The target was a bacterial winged helix family transcriptional regulator.

Target sequence: MKKIGIVIREIFPGLEIHLKEQTVYKDGIQIPFSHYEFFTLYYVAKHPGWVFTKKQIYEAVWKQPAENCEAVVTNTISHIRKKLDQENPKDGYIKTVVNSGYKFEA

Starting nanobody, numbered sequentially along the chain: EVQLVESGGGLVQAGGSLRLSCAASGSISNVHLAGWYRQAPGKQRVVVASILSSGTAAYSNSVKGRFTISRDNAKNTVYLQMNSLKPEDTAVYYCWLIFEDYTEYWGQGTQVTVSS

Predicted starting complex, target first:
């Protein structure tokens, strides 16, 4: 018999990420996320401050070898930024590290 | 329910080594992402190592080159080899697993204390 594990929520200033429910709250308001948007956000937020390449994000979230993946990851990140930080998308929770990739900083 | 039991912690002098084990009560072949986090007294938990089902591992900058994560599906176990230990590595270490169905499990933790 397999029991449900403990539900862990990633909580940051202004942002809550609920893995089991696959829901995101920004300032207490639920913001709709697509499947890949949710798991991209979750993956980077699980590792605060870590720099991930686009290939690393693709492999973690799409669960297949990274092939021609850069536009897909870039677009997914862009959508997350617009949903979470409309005024200053690049100065929000997900930071671009020039020539390296992305990192999550709350 | 998958139960995770960490072991291998203890007291060790700076420069020493420990190998942590995270034994799962069931198969880990369907684990997408596994990892270790640590929590020092009064601090937030931080992930120190993670490993994908492909075998690709990632590490925090504070442990790169000193720690190695691995998994053995035949033994349903995830390992963390910790070398060149420093006092700042002192923490409770927890393993966690995320299965392909997005179910996440956490261990109860094992204490690592590094003395100078």
């Amino acid at each position: 018999m397999k029991k449900i594990g403990i539900v862990i929520r990633e909580i940051f200033p202004g942002l809550e990420i609920h893995l089991k429910e696959q829901t995101v709250y920004k300032d207490g308001i639920q913001i709709p996320f697509s499947h890949y948007e949710f798991f991209t956000l979750y993956y980077v937020a699980k590792h605060p401050g870590w720099v991930f390449t686009k290939k690393q994000i693709y492999e973690a979230v799409w669960k297949q070898p990274a092939e021609n993946c850069e536009a897909v990851v870039t677009n997914t990140i862009s959508h997350i930024r617009k949903k979470l930080d409309q005024e200053n998308p690049k100065d929000g929770y997900i930071k671009t590290v020039v020539n390296s990739g992305y990192k999550f900083e709350a | 329910e998958v139960q995770l039991v960490e072991s291998g912690g203890g007291l060790v002098q700076a420069g020493g080594s420990l190998r942590l084990s995270c034994a799962a009560s069931g198969s880990i072949s369907n684990v997408h992402l596994a990892g270790w986090y640590r929590q020092a007294p009064g601090k937030q938990r931080v992930v120190v190592a993670s490993i994908l089902s492909s075998g690709t591992a990632a590490y925090s900058n504070s442990v790169k080159g000193r720690f190695t994560i691995s998994r053995d599906n035949a033994k349903n176990t995830v390992y963390l080899q910790m070398n060149s230990l420093k006092p700042e590595d002192t923490a409770v270490y927890y393993c966690w697993l995320i299965f392909e169905d997005y179910t996440e499990y956490w261990g109860q933790g094992t204490q690592v204390t590094v003395s100078s």

All structures were computed, and every effect on binding is a prediction drawn from the modelled interface, not a measurement.

The first trial mutated the nanobody's CDR3, with Y to K at position 102 and Y to T at position 105. Predicted binding was essentially unchanged. Lysine lay against target F39 as tyrosine had, probably using the hydrocarbon part of its side chain. T105 gave up the contact Y105 had made with target G5, which suggested that contact mattered little. The starting design remained the parent sequence.

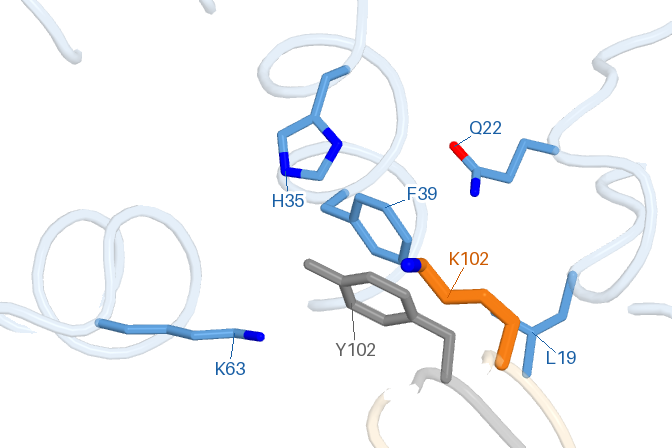
Y to K at position 102 near target F39 and K63, with the old side chain gray, the new one orange and target residues blue. These views use one predicted model apiece and draw its polar contacts as dashes; some don't hold up in repeat predictions, and the text doesn't count them.

Trial 2 paired A to P at position 58, in CDR2, with Y to H at position 105, and left predicted binding about the same. Proline kept alanine's contact with target W50 and also reached target F52, while binder Y37 met target K46. H105 lost touch with target G5. Neither mutation was kept.

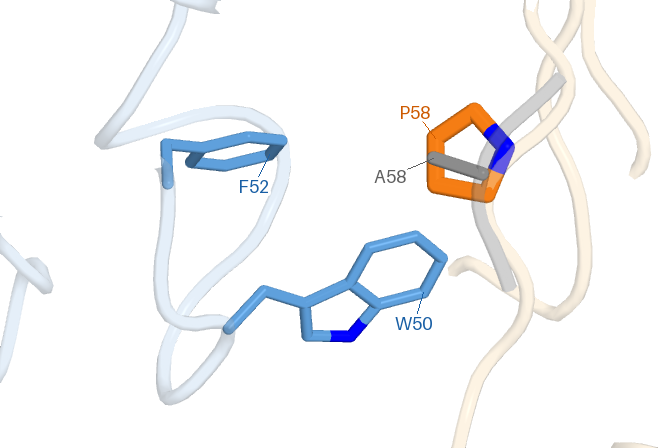
A to P at position 58, beside target W50 and F52.

In trial 3, A to M at position 58 and Y to W at position 102 were predicted to strengthen binding. The long, flexible methionine spanned target W50 and F52, where alanine had met only W50. Tryptophan's broader ring system kept target F39 and added target K63, and binder I98 gained contact with target K46. Either mutation could have helped by burying more surface, and both entered the parent sequence.

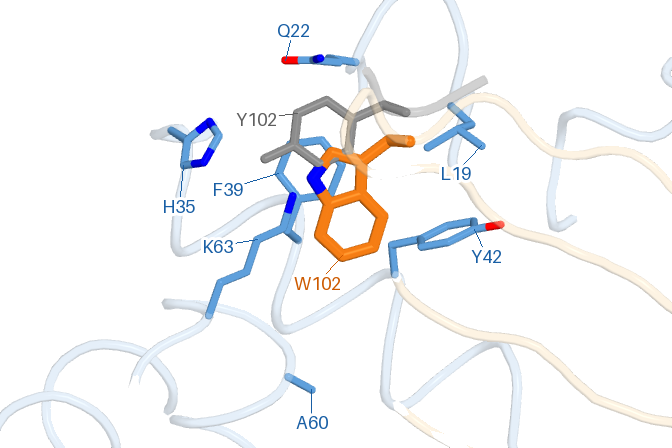
Y to W at position 102, with target F39, Y42 and K63.

Trial 4 made a single mutation, W to V at position 102, which was predicted to weaken binding greatly. The nanobody could no longer be placed reliably on the target. A short, branched valine presumably could not cover the surface that tryptophan had between target F39 and K63. The parent sequence kept W102.

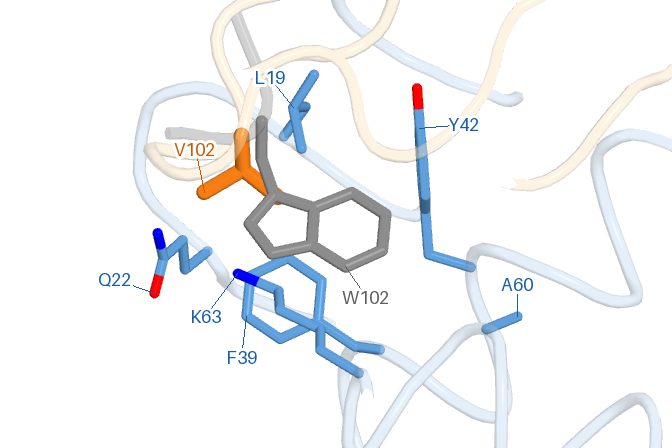
W to V at position 102, near target F39 and K63.

Trial 5 combined H to Y at position 32, in CDR1, with E to M at position 104, in CDR3. Predicted binding fell sharply, and the modelled complex became uncertain. H32 had hydrogen-bonded to the backbone of target A60 and rested against A60 and K63. E104 had touched target L19, hydrogen-bonded to Y42 and formed a salt bridge with K46, polar bonds that methionine cannot reproduce. Either mutation might have been responsible, and both were discarded.

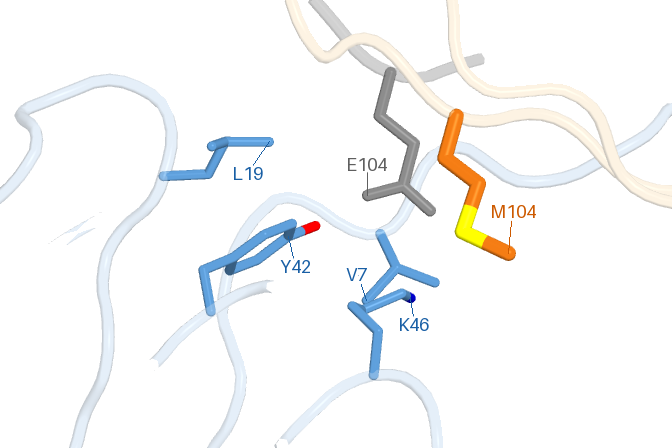
E to M at position 104, among target V7, L19, Y42 and K46.

Y to F at position 59, in CDR2, and W to D at position 102 were predicted to weaken binding in trial 6. Position 59 only grazed target W50 with either ring. D102 still touched target F39 and formed a salt bridge with target K63, but binder E100 lost its own bridge to that lysine, and binder I98 lost target Y42. The aspartate seemed to trade one charge pair for another while giving up tryptophan's bulk. The parent sequence stood.

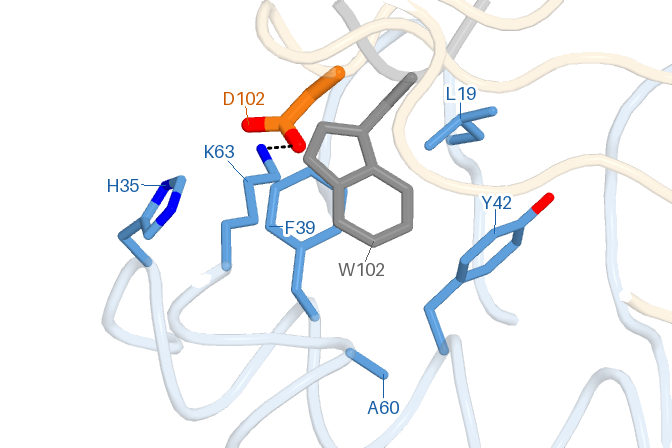
W to D at position 102, near target F39, Y42 and K63.

Trial 7 introduced L to E at position 33, in CDR1, and E to P at position 100, in CDR3. The pair was predicted to weaken binding severely, leaving no dependable binding arrangement. L33 had rested on target Y43, a ring likely to suit a nonpolar neighbor better than a charge. E100 had held target K63 through a backbone hydrogen bond and a salt bridge, whereas proline lacks both an amide hydrogen and a charge. The two effects could not be separated, and both mutations were dropped.

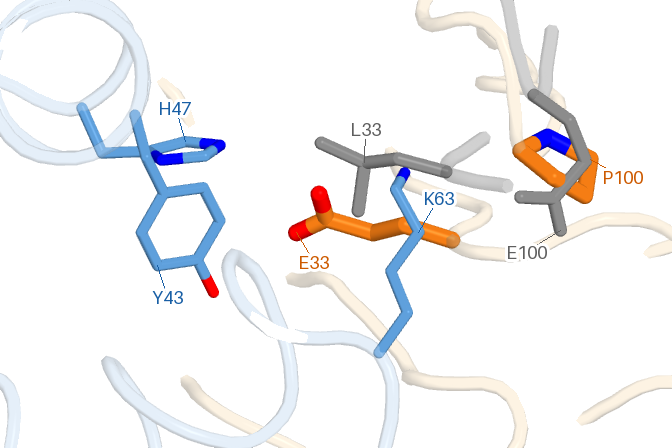
L to E at position 33 and E to P at position 100, with target Y43, H47 and K63.

For trial 8, L to P at position 33 and W to F at position 102, the prediction was much weaker binding. The nanobody's placement was too uncertain to read new contacts. Proline may have distorted CDR1 where leucine had met target Y43, and phenylalanine offered less surface than tryptophan to target F39 and K63. Neither was carried forward.

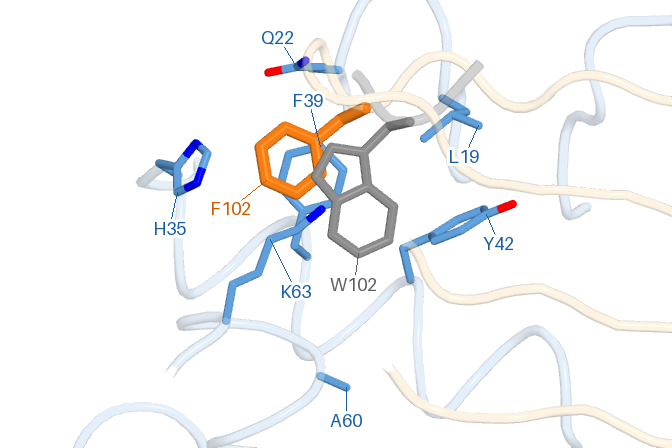
W to F at position 102, near target F39 and K63.

Trial 9 changed I to T at position 98 and T to S at position 103, both in CDR3, and was predicted to strengthen binding. The contacts did not explain this. I98 had leaned on target Y42 and K46, yet T98 had no consistent partner, and position 103 had none before or after. Smaller side chains may have let the loop settle more comfortably. Both mutations joined the parent sequence.

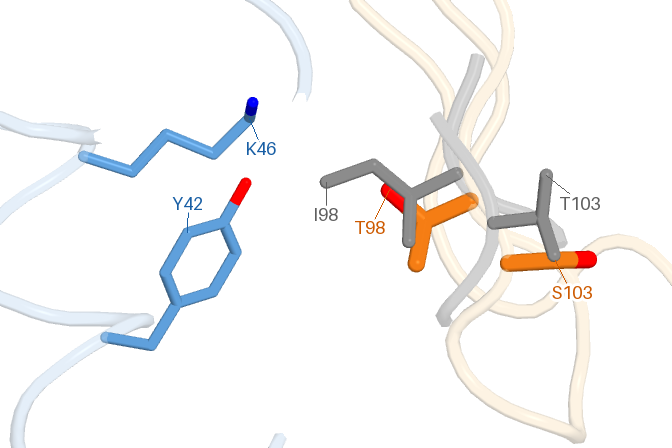
I to T at position 98 and T to S at position 103, with target Y42 and K46.

L to I at position 52, in CDR2, made no appreciable difference to predicted binding in trial 10. Isoleucine kept leucine's contact with target A60 and added target E59, while binder S50 settled against target H47. The site appeared to accept either shape of nonpolar side chain, and leucine stayed.

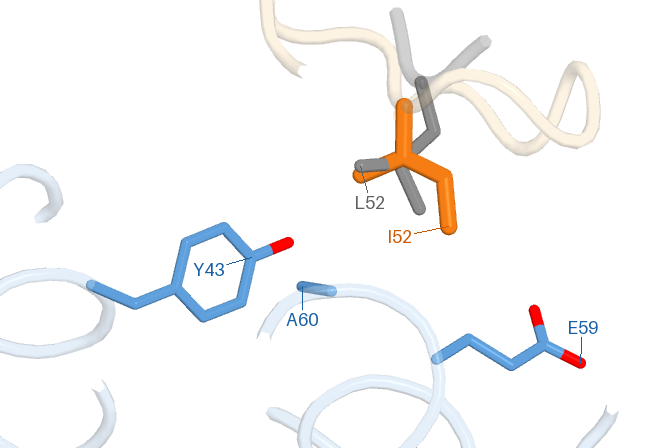
L to I at position 52, beside target Y43, E59 and A60.

Trial 11, with M to S at position 58 and E to Q at position 100, was predicted to weaken binding. Methionine had reached target W50, F52 and Q56, but the small, polar serine met only W50. Neutral Q100 kept the backbone hydrogen bond to target K63 and lost the salt bridge. This trial alone could not say which loss mattered, and the parent sequence was retained.

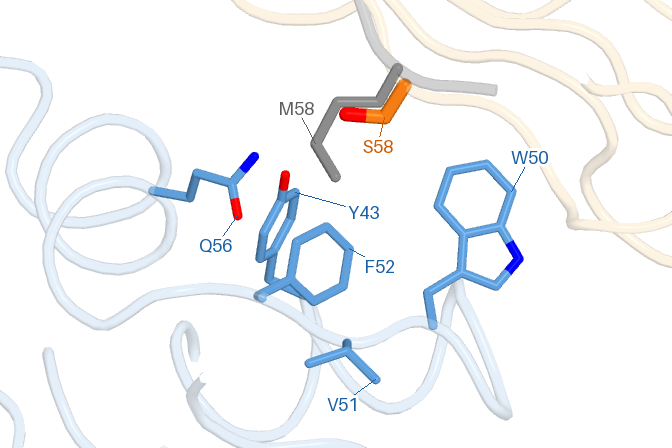
M to S at position 58, near target W50, F52 and Q56.

With Y to H at position 59 in trial 12, predicted binding held steady. Histidine, like tyrosine, only brushed target W50, and neighboring binder M58 lost target Q56 at no evident cost. Both contacts looked peripheral, and the mutation was not kept.

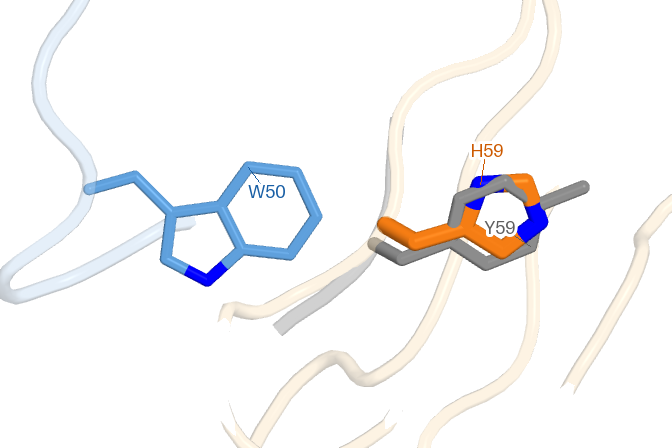
Y to H at position 59, beside target W50.

Trial 13 brought together Y to R at position 59 and E to V at position 104. Binding was predicted to be far weaker, with no trustworthy model of the complex. Y59 had hardly touched target W50, whereas valine removed the carboxylate that had engaged target Y42 and K46. As in trial 5, that pointed to E104, although it was never mutated alone and the arginine could have contributed. Both mutations were set aside.

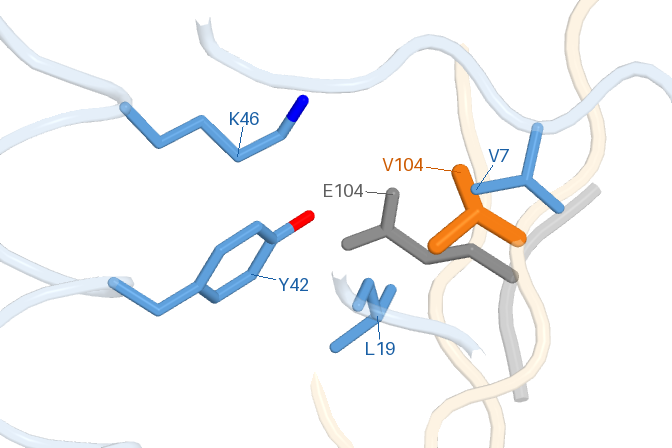
E to V at position 104, among target V7, L19, Y42 and K46.

In trial 14, T to V at position 98 was predicted to strengthen binding greatly. Swapping threonine's hydroxyl for a methyl group gave only a light touch on target Y42, but contacts shifted elsewhere. Binder L33 reached target A60, binder S50 met target W50, and binder Y37 hydrogen-bonded to the backbone of target K46. Binder R45 lost a salt bridge with target E10, and binder M58 lost target Q56. A compact nonpolar residue may have seated the whole binding face better than polar threonine or longer isoleucine. V98 entered the parent sequence.

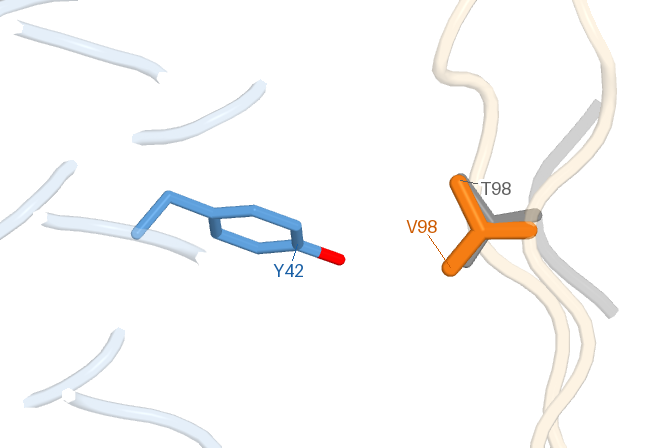
T to V at position 98, next to target Y42.

Trial 15 changed E to D at position 100, with little effect on predicted binding. The shorter aspartate lost the salt bridge with target K63 but kept the backbone hydrogen bond. The bridge therefore seemed dispensable, which made position 58 the likelier source of the decline in trial 11. Glutamate was retained.

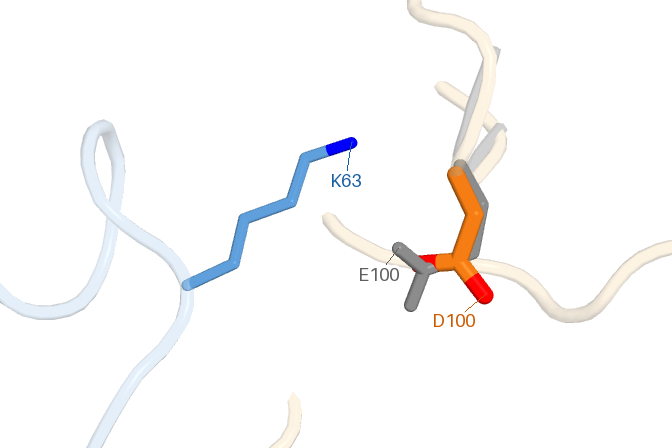
E to D at position 100, beside target K63.

W to L at position 102, in trial 16, was predicted to weaken binding substantially. Tryptophan had by then contacted target F39, Y42, V61 and K63, and leucine kept only F39. Binder H32 and L33 both lost packing against target A60, and binder S50 lost target W50, although binder Y105 regained target G5. The large ring system apparently helped hold the other loops in place, and it stayed.

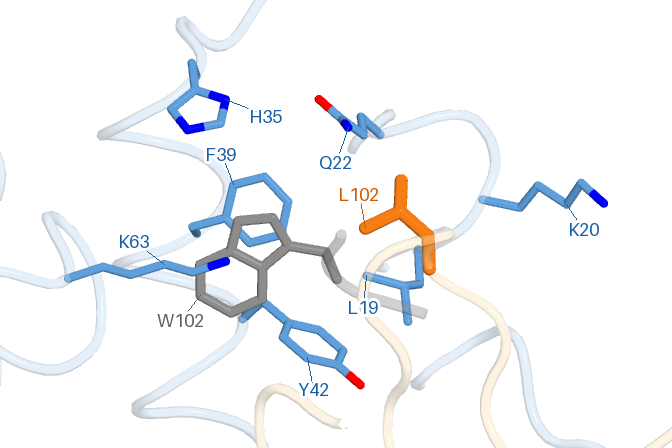
W to L at position 102, near target F39, Y42 and K63.

Trial 17 combined L to I at position 52 with S to T at position 54, both in CDR2, and predicted binding was comparable to that of the parent sequence. Leucine had sat against target Y43 and A60, while isoleucine only skimmed those residues and target E59. Position 54 grazed that same glutamate either way. These conservative mutations seemed tolerated but were not adopted.

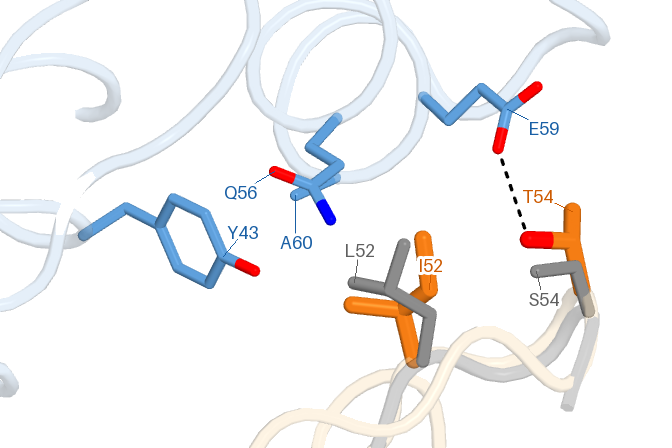
L to I at position 52 and S to T at position 54, with target Y43, E59 and A60.

Trial 18 restored two starting residues, with M to A at position 58 and W to Y at position 102, and was predicted to weaken binding markedly. Alanine kept target W50 but lost F52. Tyrosine touched target H35, F39 and K63 but missed Y42 and V61. Binder L33 lost target A60 and binder S50 lost target W50, while binder L52 gained target E59. The result supported the larger pair from trial 3 without dividing the credit, and the reversions were rejected.

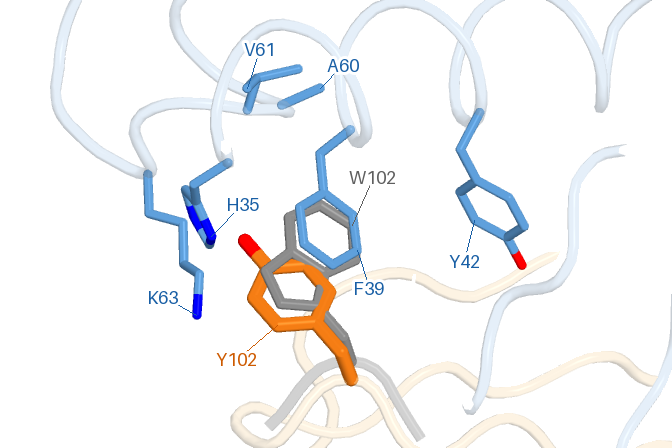
W to Y at position 102, among target H35, F39, Y42, V61 and K63.

The best design was the parent sequence from trial 14, predicted to bind far more strongly than the start through a confidently modelled interface. It carried A to M at position 58, I to V at position 98, Y to W at position 102 and T to S at position 103.

Final sequence: EVQLVESGGGLVQAGGSLRLSCAASGSISNVHLAGWYRQAPGKQRVVVASILSSGTAMYSNSVKGRFTISRDNAKNTVYLQMNSLKPEDTAVYYCWLVFEDWSEYWGQGTQVTVSS

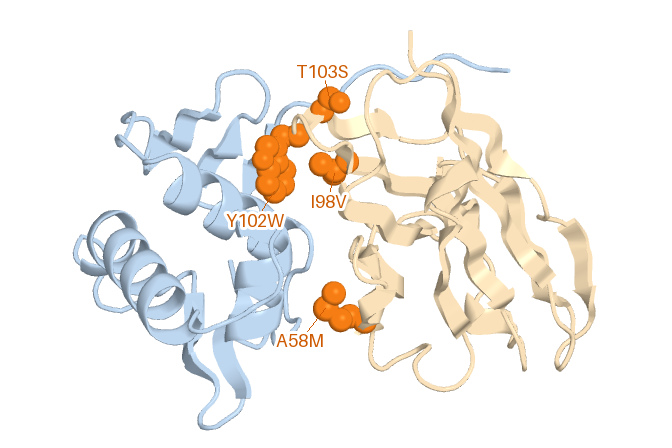
The whole final complex, with the target pale blue, the binder pale orange and side chains that differ from the start as orange spheres.

Against this target, the predictions favored tryptophan at binder position 102, covering target F39, Y42, V61 and K63, and a small nonpolar valine at position 98, near target Y42. These two preferences were supported by single mutations. On evidence from paired mutations, they also favored methionine at position 58, across target W50 and F52, and glutamate at position 104, bonding to target Y42 and K46. Binder H32 and L33, against target A60 and Y43 respectively, looked worth preserving, as did the backbone hydrogen bond from position 100 to target K63. Conservative mutations at binder positions 52, 54 and 59 made little difference, nor did losing the contact at position 105. The predictions argued against replacing W102 with a smaller residue, shrinking M58 or removing the carboxylate of E104, and, less certainly, against a negative charge at position 33 or proline at position 33 or 100.